# Side-chain recognition between a nanobody and a DUF2624 protein

The target was a DUF2624 family protein from Amphibacillus.

Target sequence: MNPIFKKVVRKKLTEVSPSELIIQAQDYQVELTQNQATQIVNMLKQKKLDPFKKTDLVKMLTFLEQITDQATVKKAKIILNQFIKQYDIAEWFY

Starting nanobody, numbered sequentially along the chain: QVQLQESGGGLVQAGGSLRLSCAASGNTSGIDFAGWYRQAPGKERELVAGITSDGSTYYADSVKGRFTISRDNAKNTVYLQMNSLKPEDTAVYYCAVGRVRLFPGFRLTQYWGQGTQVTVSS

The two are predicted to dock like this:
Amino acid sequence: MNPIFKKVVRKKLTEVSPSELIIQAQDYQVELTQNQATQIVNMLKQKKLDPFKKTDLVKMLTFLEQITDQATVKKAKIILNQFIKQYDIAEWFY
Amino acid sequence: QVQLQESGGGLVQAGGSLRLSCAASGNTSGIDFAGWYRQAPGKERELVAGITSDGSTYYADSVKGRFTISRDNAKNTVYLQMNSLKPEDTAVYYCAVGRVRLFPGFRLTQYWGQGTQVTVSS
């Protein structure tokens, strides 16, 4: 387990700009408006949620649904699962 | 490429202190974290202490209160101050640094030092 990497990822999530988020989401065929992206970035900066803690991840996905829609959350879950498999990081989640 | 040069290892009696140094050279821009790992014979390598670019730290439970990680950004050097050393601290200590990229796709890149032996005699 690499706890320092989880800290770095969490920090990097708070540093994402709305423009970066829109561009990255497009690579996964998710369209975000500027307003949606700004709200997501603000949620990431304002809340002390750990994306690797399962209960916090559920909260983050709930906020994402409120900002966007159920279809976007479904895609986000698929992307997350693909990411977990690609980098073999299931053990990071607790 | 990043190159790491470790120093400060050696033999010390239990209760003593050592200070490990890790000097980074090459393309050191964008390093997100640095840390010290150790590996005792027959055991897996474990993270002992780490420091992020924003100054957040991590310590393994076995070394909390005894070890302190710090850095000197002007010298591109990371330090591990090891106090109150115990025989169970005997290991090869490795410096590592890394970068994390979230966009355009997730990527983790790590660079490792060659290791320095720390031996704590009873």

All structures and binding outcomes were computed, with none measured in the laboratory.

## 1. F33→L

Versus the starting nanobody, F33→L was predicted to be the stronger binder. In CDR1, leucine met the same hydrophobic target residues as phenylalanine, I4, F5 and V8, suggesting that this patch needed no aromatic ring. Elsewhere, the backbone hydrogen bond from binder V100 to target K12 disappeared, while one formed from binder T57 to target K7. This design became the parent sequence.

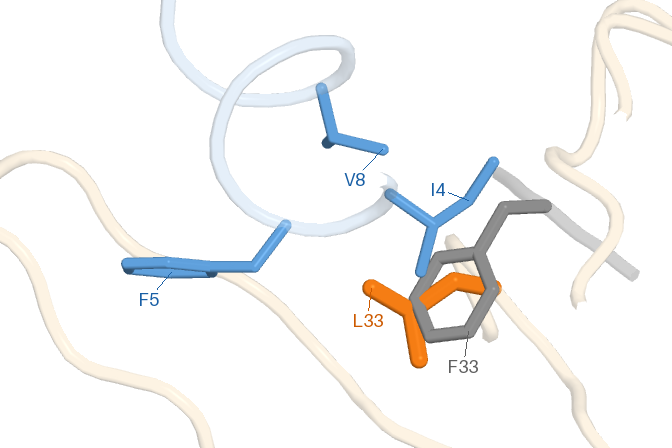
F33→L beside target I4, F5 and V8, with the old side chain gray, the new one orange and target residues blue. The close-ups each come from a single predicted structure, whose polar contacts are dashed; a bond that most other predictions lack is treated as absent in the text.

## 2. G35→S/Y58→H/F103→M/L108→I

In the model, this variant seemed to bind more strongly than the parent sequence. S35 in CDR1 gave the binder a new hydrogen bond to target N2, and H58 in CDR2 still lay against target P3. In CDR3, flexible M103 added target V16 and E20 to phenylalanine's partners, L21 and Q24. I108 kept target F5 and gained Y87, including a backbone hydrogen bond, and V100 recovered its bond to target K12. No change could be credited alone, and all four were carried forward.

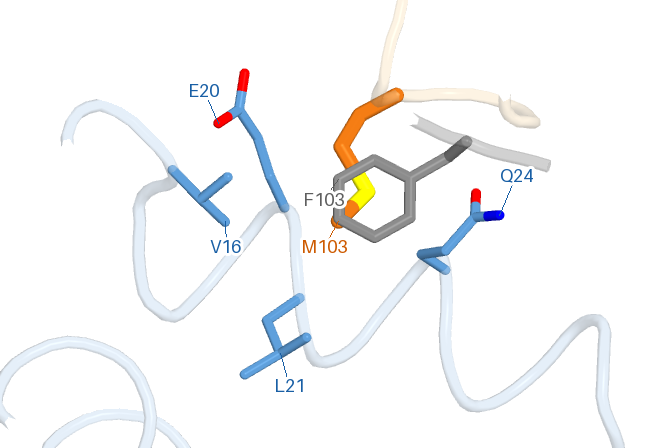
F103→M near target V16, E20, L21 and Q24, with the old binder overlaid on the new pose.

## 3. T52→Y/L102→V/R107→I/I108→F

This mutant looked like a step backward in predicted binding. Y52 in CDR2 reached beyond target I4 to K7, V8 and K11. In CDR3, V102 added target V16, L21 and Q24, while I107 and F108 met F83. However, the binder shifted, losing the hydrogen bonds from position 108 to target Y87 and from S35 to target N2. The wider contact apparently did not compensate.

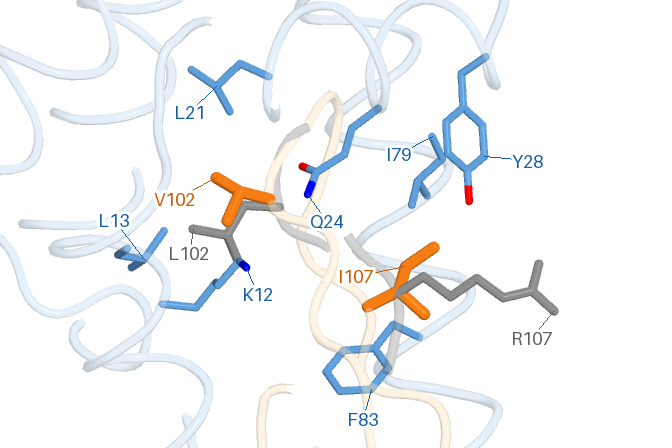
L102→V and R107→I near target K12, L13, L21, Q24 and F83, with the old binder overlaid on the new pose.

## 4. P104→D

Modelled in complex with the target, P104→D was a much weaker binder. This CDR3 proline had only grazed target Q24, and aspartate merely skirted Y28, Q82 and Q86. More distant contacts were lost, including the bond from binder S35 to target N2. Proline restricts the backbone, so its role may have been to hold the loop in shape.

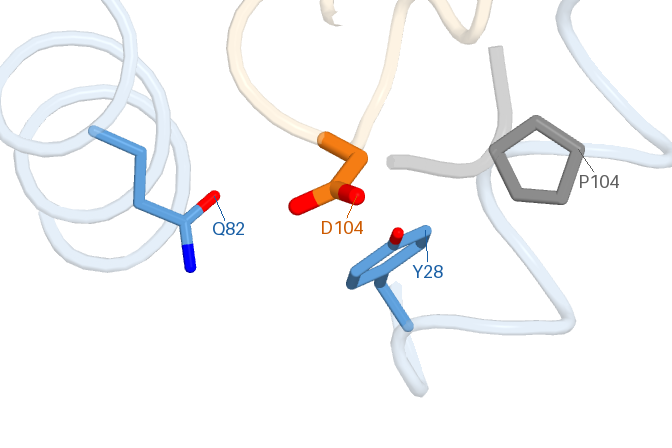
P104→D near target Y28 and Q82, with the old binder overlaid on the new pose.

## 5. D32→N

For this binder, D32→N hindered predicted binding. The CDR1 aspartate had rested against target V8 and formed a salt bridge with K12. Asparagine, similar in size but neutral, only brushed both, and binder V100 lost its backbone bond to K12. The negative charge therefore appeared to matter.

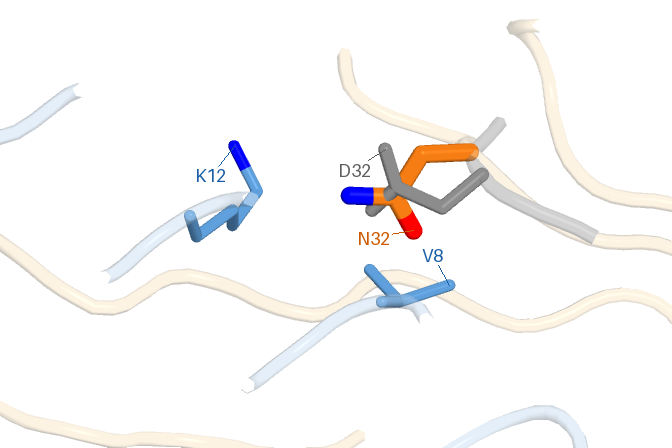
D32→N beside target V8 and K12.

## 6. D54→E

Versus the parent sequence, D54→E was predicted to be an equally good binder. The CDR2 aspartate already touched target K11, and the longer glutamate added a salt bridge to it. The cost of shedding water and immobilizing two flexible side chains may have offset the attraction. The parent sequence was kept.

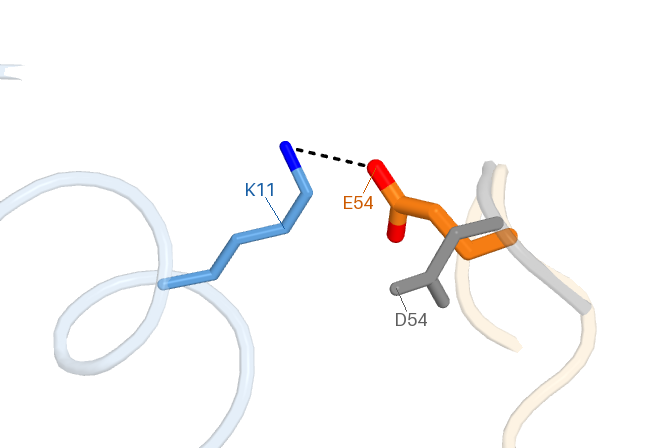
D54→E beside target K11.

## 7. D32→G

The computed D32→G variant seemed to bind far less strongly than the parent sequence. Like asparagine, glycine gave up the salt bridge to target K12 and most of the contact with V8, and binder V100 again lost its backbone bond. The heavier penalty might have reflected removal of the entire side chain or a looser CDR1.

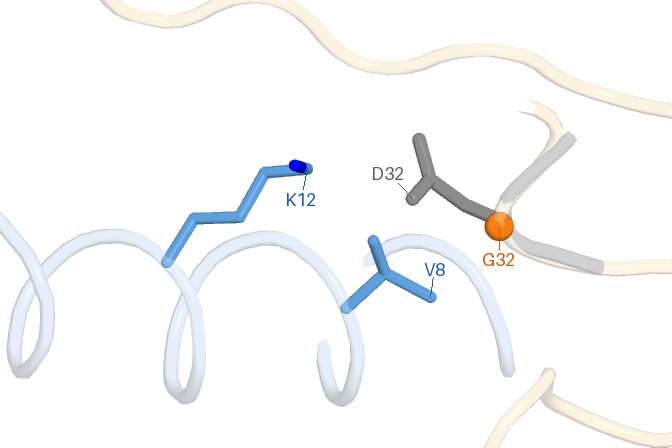
D32→G beside target V8 and K12.

## 8. V100→A

The V100→A mutant looked like a setback for predicted affinity. Valine in CDR3 had nestled against target F5, V8 and K12. Alanine preserved the backbone hydrogen bond to K12 but otherwise reached only F5, probably leaving this hydrophobic site underfilled.

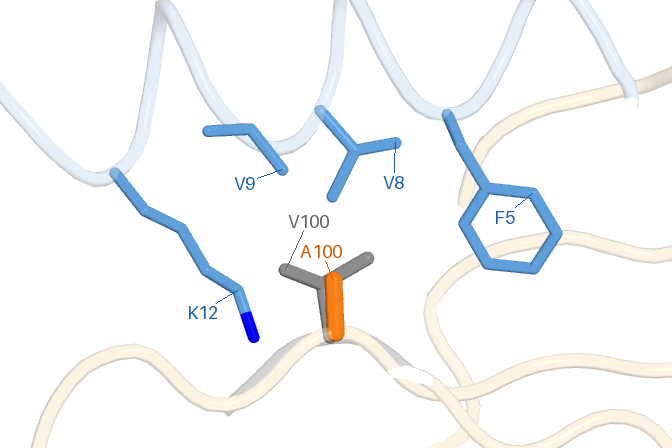
V100→A among target F5, V8, V9 and K12.

## 9. R99→L

Modelled with the target, R99→L was seemingly no different as a binder. This CDR3 arginine had made only glancing contact with target F5, and leucine found no lasting partner. Neither charge nor hydrophobicity appeared to count for much here, and the change was not kept.

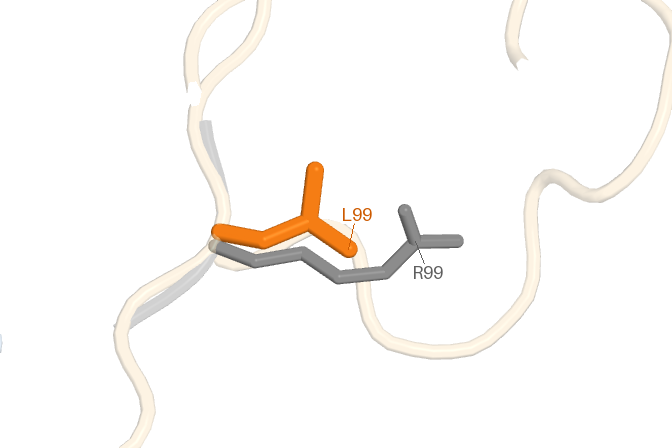
R99→L, with no target residue close enough to be shown.

## 10. V100→Y

For this binder, V100→Y severely hindered predicted binding. The variant could not be placed reliably on the target, so its contacts were unknown. The bulky ring was plausibly too large for the space valine had occupied among target F5, V8 and K12.

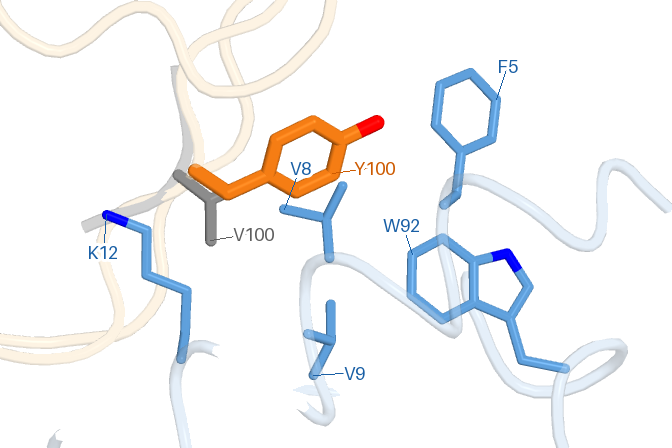
V100→Y with target F5, V8, V9, K12 and W92.

## 11. L33→A

Versus the parent sequence, L33→A was predicted to be the stronger binder. Alanine kept target I4 and F5 but gave up V8, which binder T52 now touched. Phenylalanine, leucine and alanine had ranked progressively higher as they shrank, suggesting that less bulk let neighboring residues settle against the target helix. This design became the parent sequence.

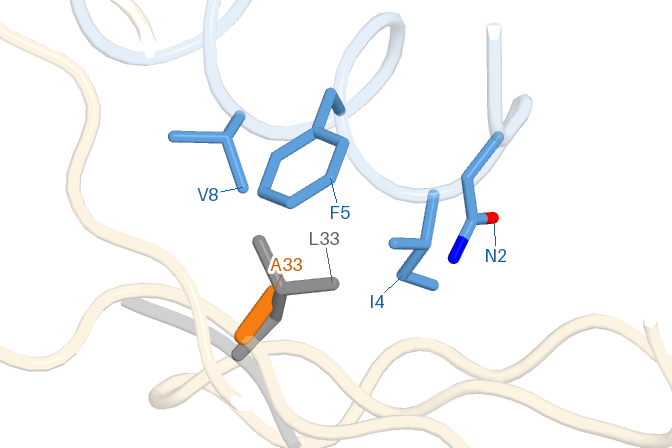
L33→A near target N2, I4, F5 and V8.

## 12. I51→L

In the model, I51→L seemed to bind about as strongly as the parent sequence. Both isomers at this CDR2 position lay at the fringe of target I4, so the altered branching probably had little effect on the interface. Isoleucine was retained.

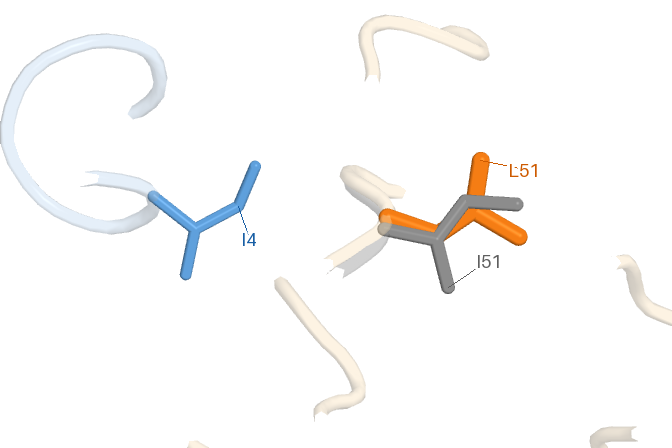
I51→L near target I4.

## 13. S35→G/M103→F/I108→L/Q110→Y

This mutant looked like a large step backward in predicted binding. The first three changes restored starting residues. G35 lost the hydrogen bond to target N2, F103 lost L21, and L108 gave up M1, F5 and the backbone bond to Y87 while gaining W92. Y110 in CDR3 kept target F5 and added a bond to N2. The result agreed with design 2 but did not isolate any one change.

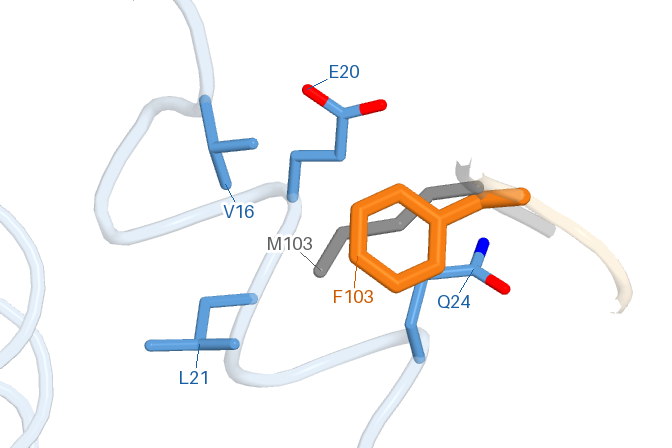
M103→F near target V16, E20, L21 and Q24.

## 14. D54→N/T57→W/M103→L/I108→W

The modelled complex of this variant indicated a weaker binder. In CDR2, N54 still touched target K11, and W57 remained as peripheral to I4 and K7 as threonine had been. In CDR3, L103 lost target L21, and W108 lost Y87 along with its backbone bond. These losses echoed the preceding design and may have contributed.

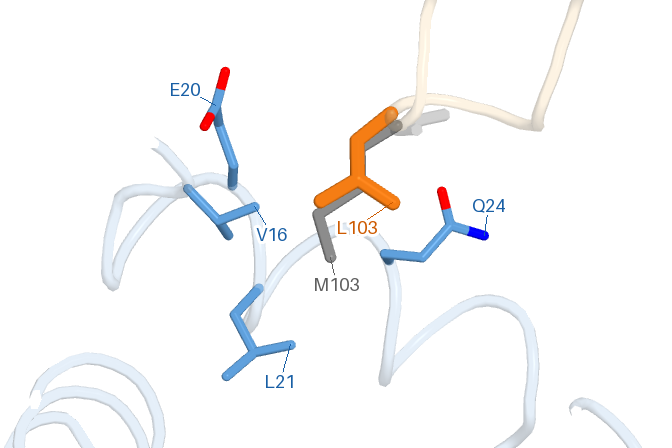
M103→L near target V16, E20, L21 and Q24.

## 15. V100→Q

For this binder, V100→Q greatly hindered predicted binding. Glutamine kept target F5, V8 and the backbone bond to K12, though it no longer rested against that lysine. So modest a difference in contacts hardly explained the drop, but burying a polar amide may have been costly. Together with alanine and tyrosine, it suggested a site suited to valine's size and nonpolar character.

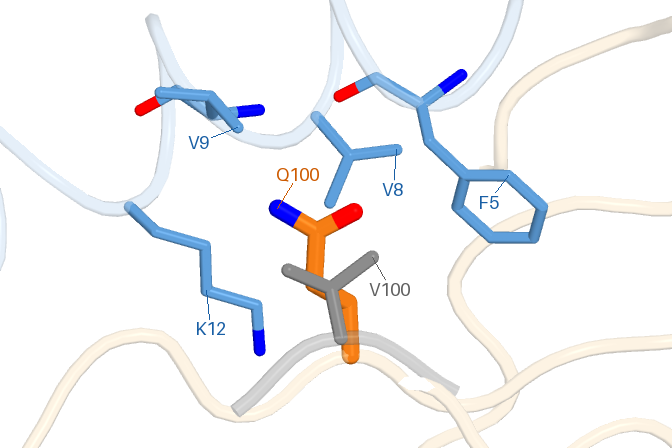
V100→Q among target F5, V8, V9 and K12.

## 16. D32→T/S35→D/S56→N/I108→V

Versus the parent sequence, this variant was predicted to be a far weaker binder. No dependable binding arrangement emerged. The changes removed the charge facing target K12, introduced one where serine had bonded to N2, altered a marginal CDR2 position and shortened the side chain touching M1, F5 and Y87. Earlier designs made the loss of D32 a likely contributor, though not necessarily the only one.

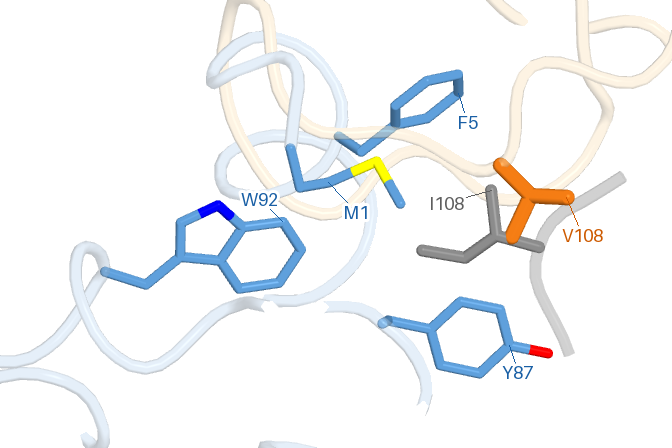
I108→V near target M1, F5, Y87 and W92, with the variant overlaid on the earlier design's pose.

## 17. G50→T/D54→A/P104→G/R107→V

In the model, this variant seemed to bind much less strongly than the parent sequence. In CDR2, T50 gained contact with target I4, while A54 lost K11. In CDR3, G104 formed a backbone bond to target Q24, and V107, like arginine, only skimmed Y87. Binder A33 lost target I4, and framework Y37 lost N2. Crowding near I4 or a loop loosened without proline could have been responsible.

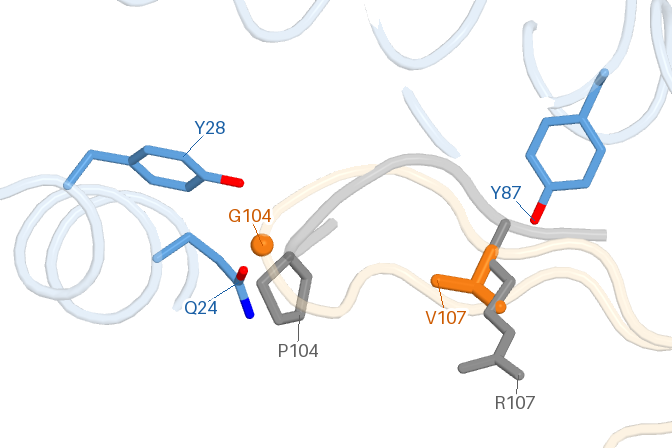
P104→G and R107→V near target Q24, Y28 and Y87, with the old binder overlaid on the new pose.

## 18. S35→T/H58→N/F106→S/I108→H

This mutant looked like a major setback for predicted affinity. T35 and N58 both hydrogen-bonded to target N2, but the binder shifted and Y37 lost that partner. In CDR3, F106 had engaged target V9, F83 and Y87, and I108 had engaged M1, F5 and Y87. Their polar replacements made no persistent contact, and this loss of hydrophobic packing was a plausible cause.

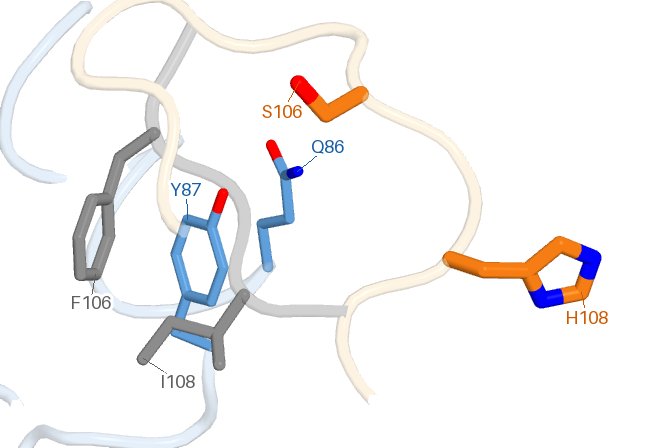
F106→S and I108→H near target Q86 and Y87, with the old binder overlaid on the new pose.

## What the target wanted from a binder

The best was design 11, carrying F33→A/G35→S/Y58→H/F103→M/L108→I. Its interface was modelled with confidence, and it was predicted to bind far better than the starting nanobody.

Final sequence: QVQLQESGGGLVQAGGSLRLSCAASGNTSGIDAASWYRQAPGKERELVAGITSDGSTHYADSVKGRFTISRDNAKNTVYLQMNSLKPEDTAVYYCAVGRVRLMPGFRITQYWGQGTQVTVSS

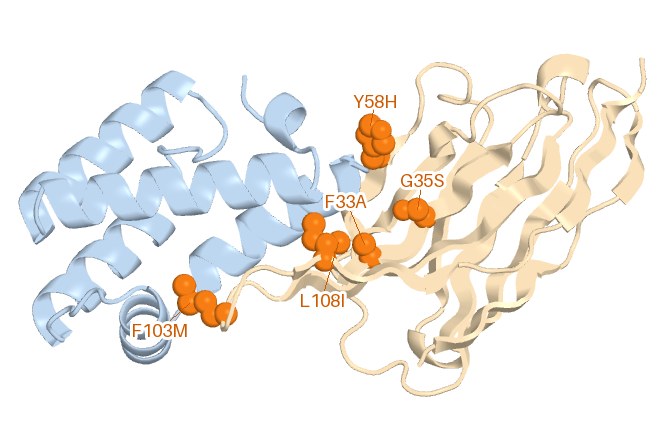
The final complex, with the target pale blue, the binder pale orange and the side chains differing from the start as orange spheres.

The predictions favored a close fit around the target's N-terminal helix. Single changes gave the clearest guidance for the binder: negatively charged D32 opposite target K12, small A33 against I4 and F5, compact nonpolar V100 among F5, V8 and K12, and P104, probably to shape CDR3.

Grouped changes supported, less directly, a small hydrogen-bonding S35 beside target N2, flexible M103 reaching L21, aromatic F106 against V9, F83 and Y87, and branched I108 between F5 and Y87. Binder positions 51, 54 and 99 tolerated the single replacements tried.

The predictions argued against removing the charge at binder position 32, adding bulk at 33, putting a smaller, much larger or polar residue at 100, and replacing P104. Additional contacts alone did not ensure better predicted binding, particularly when existing ones were displaced.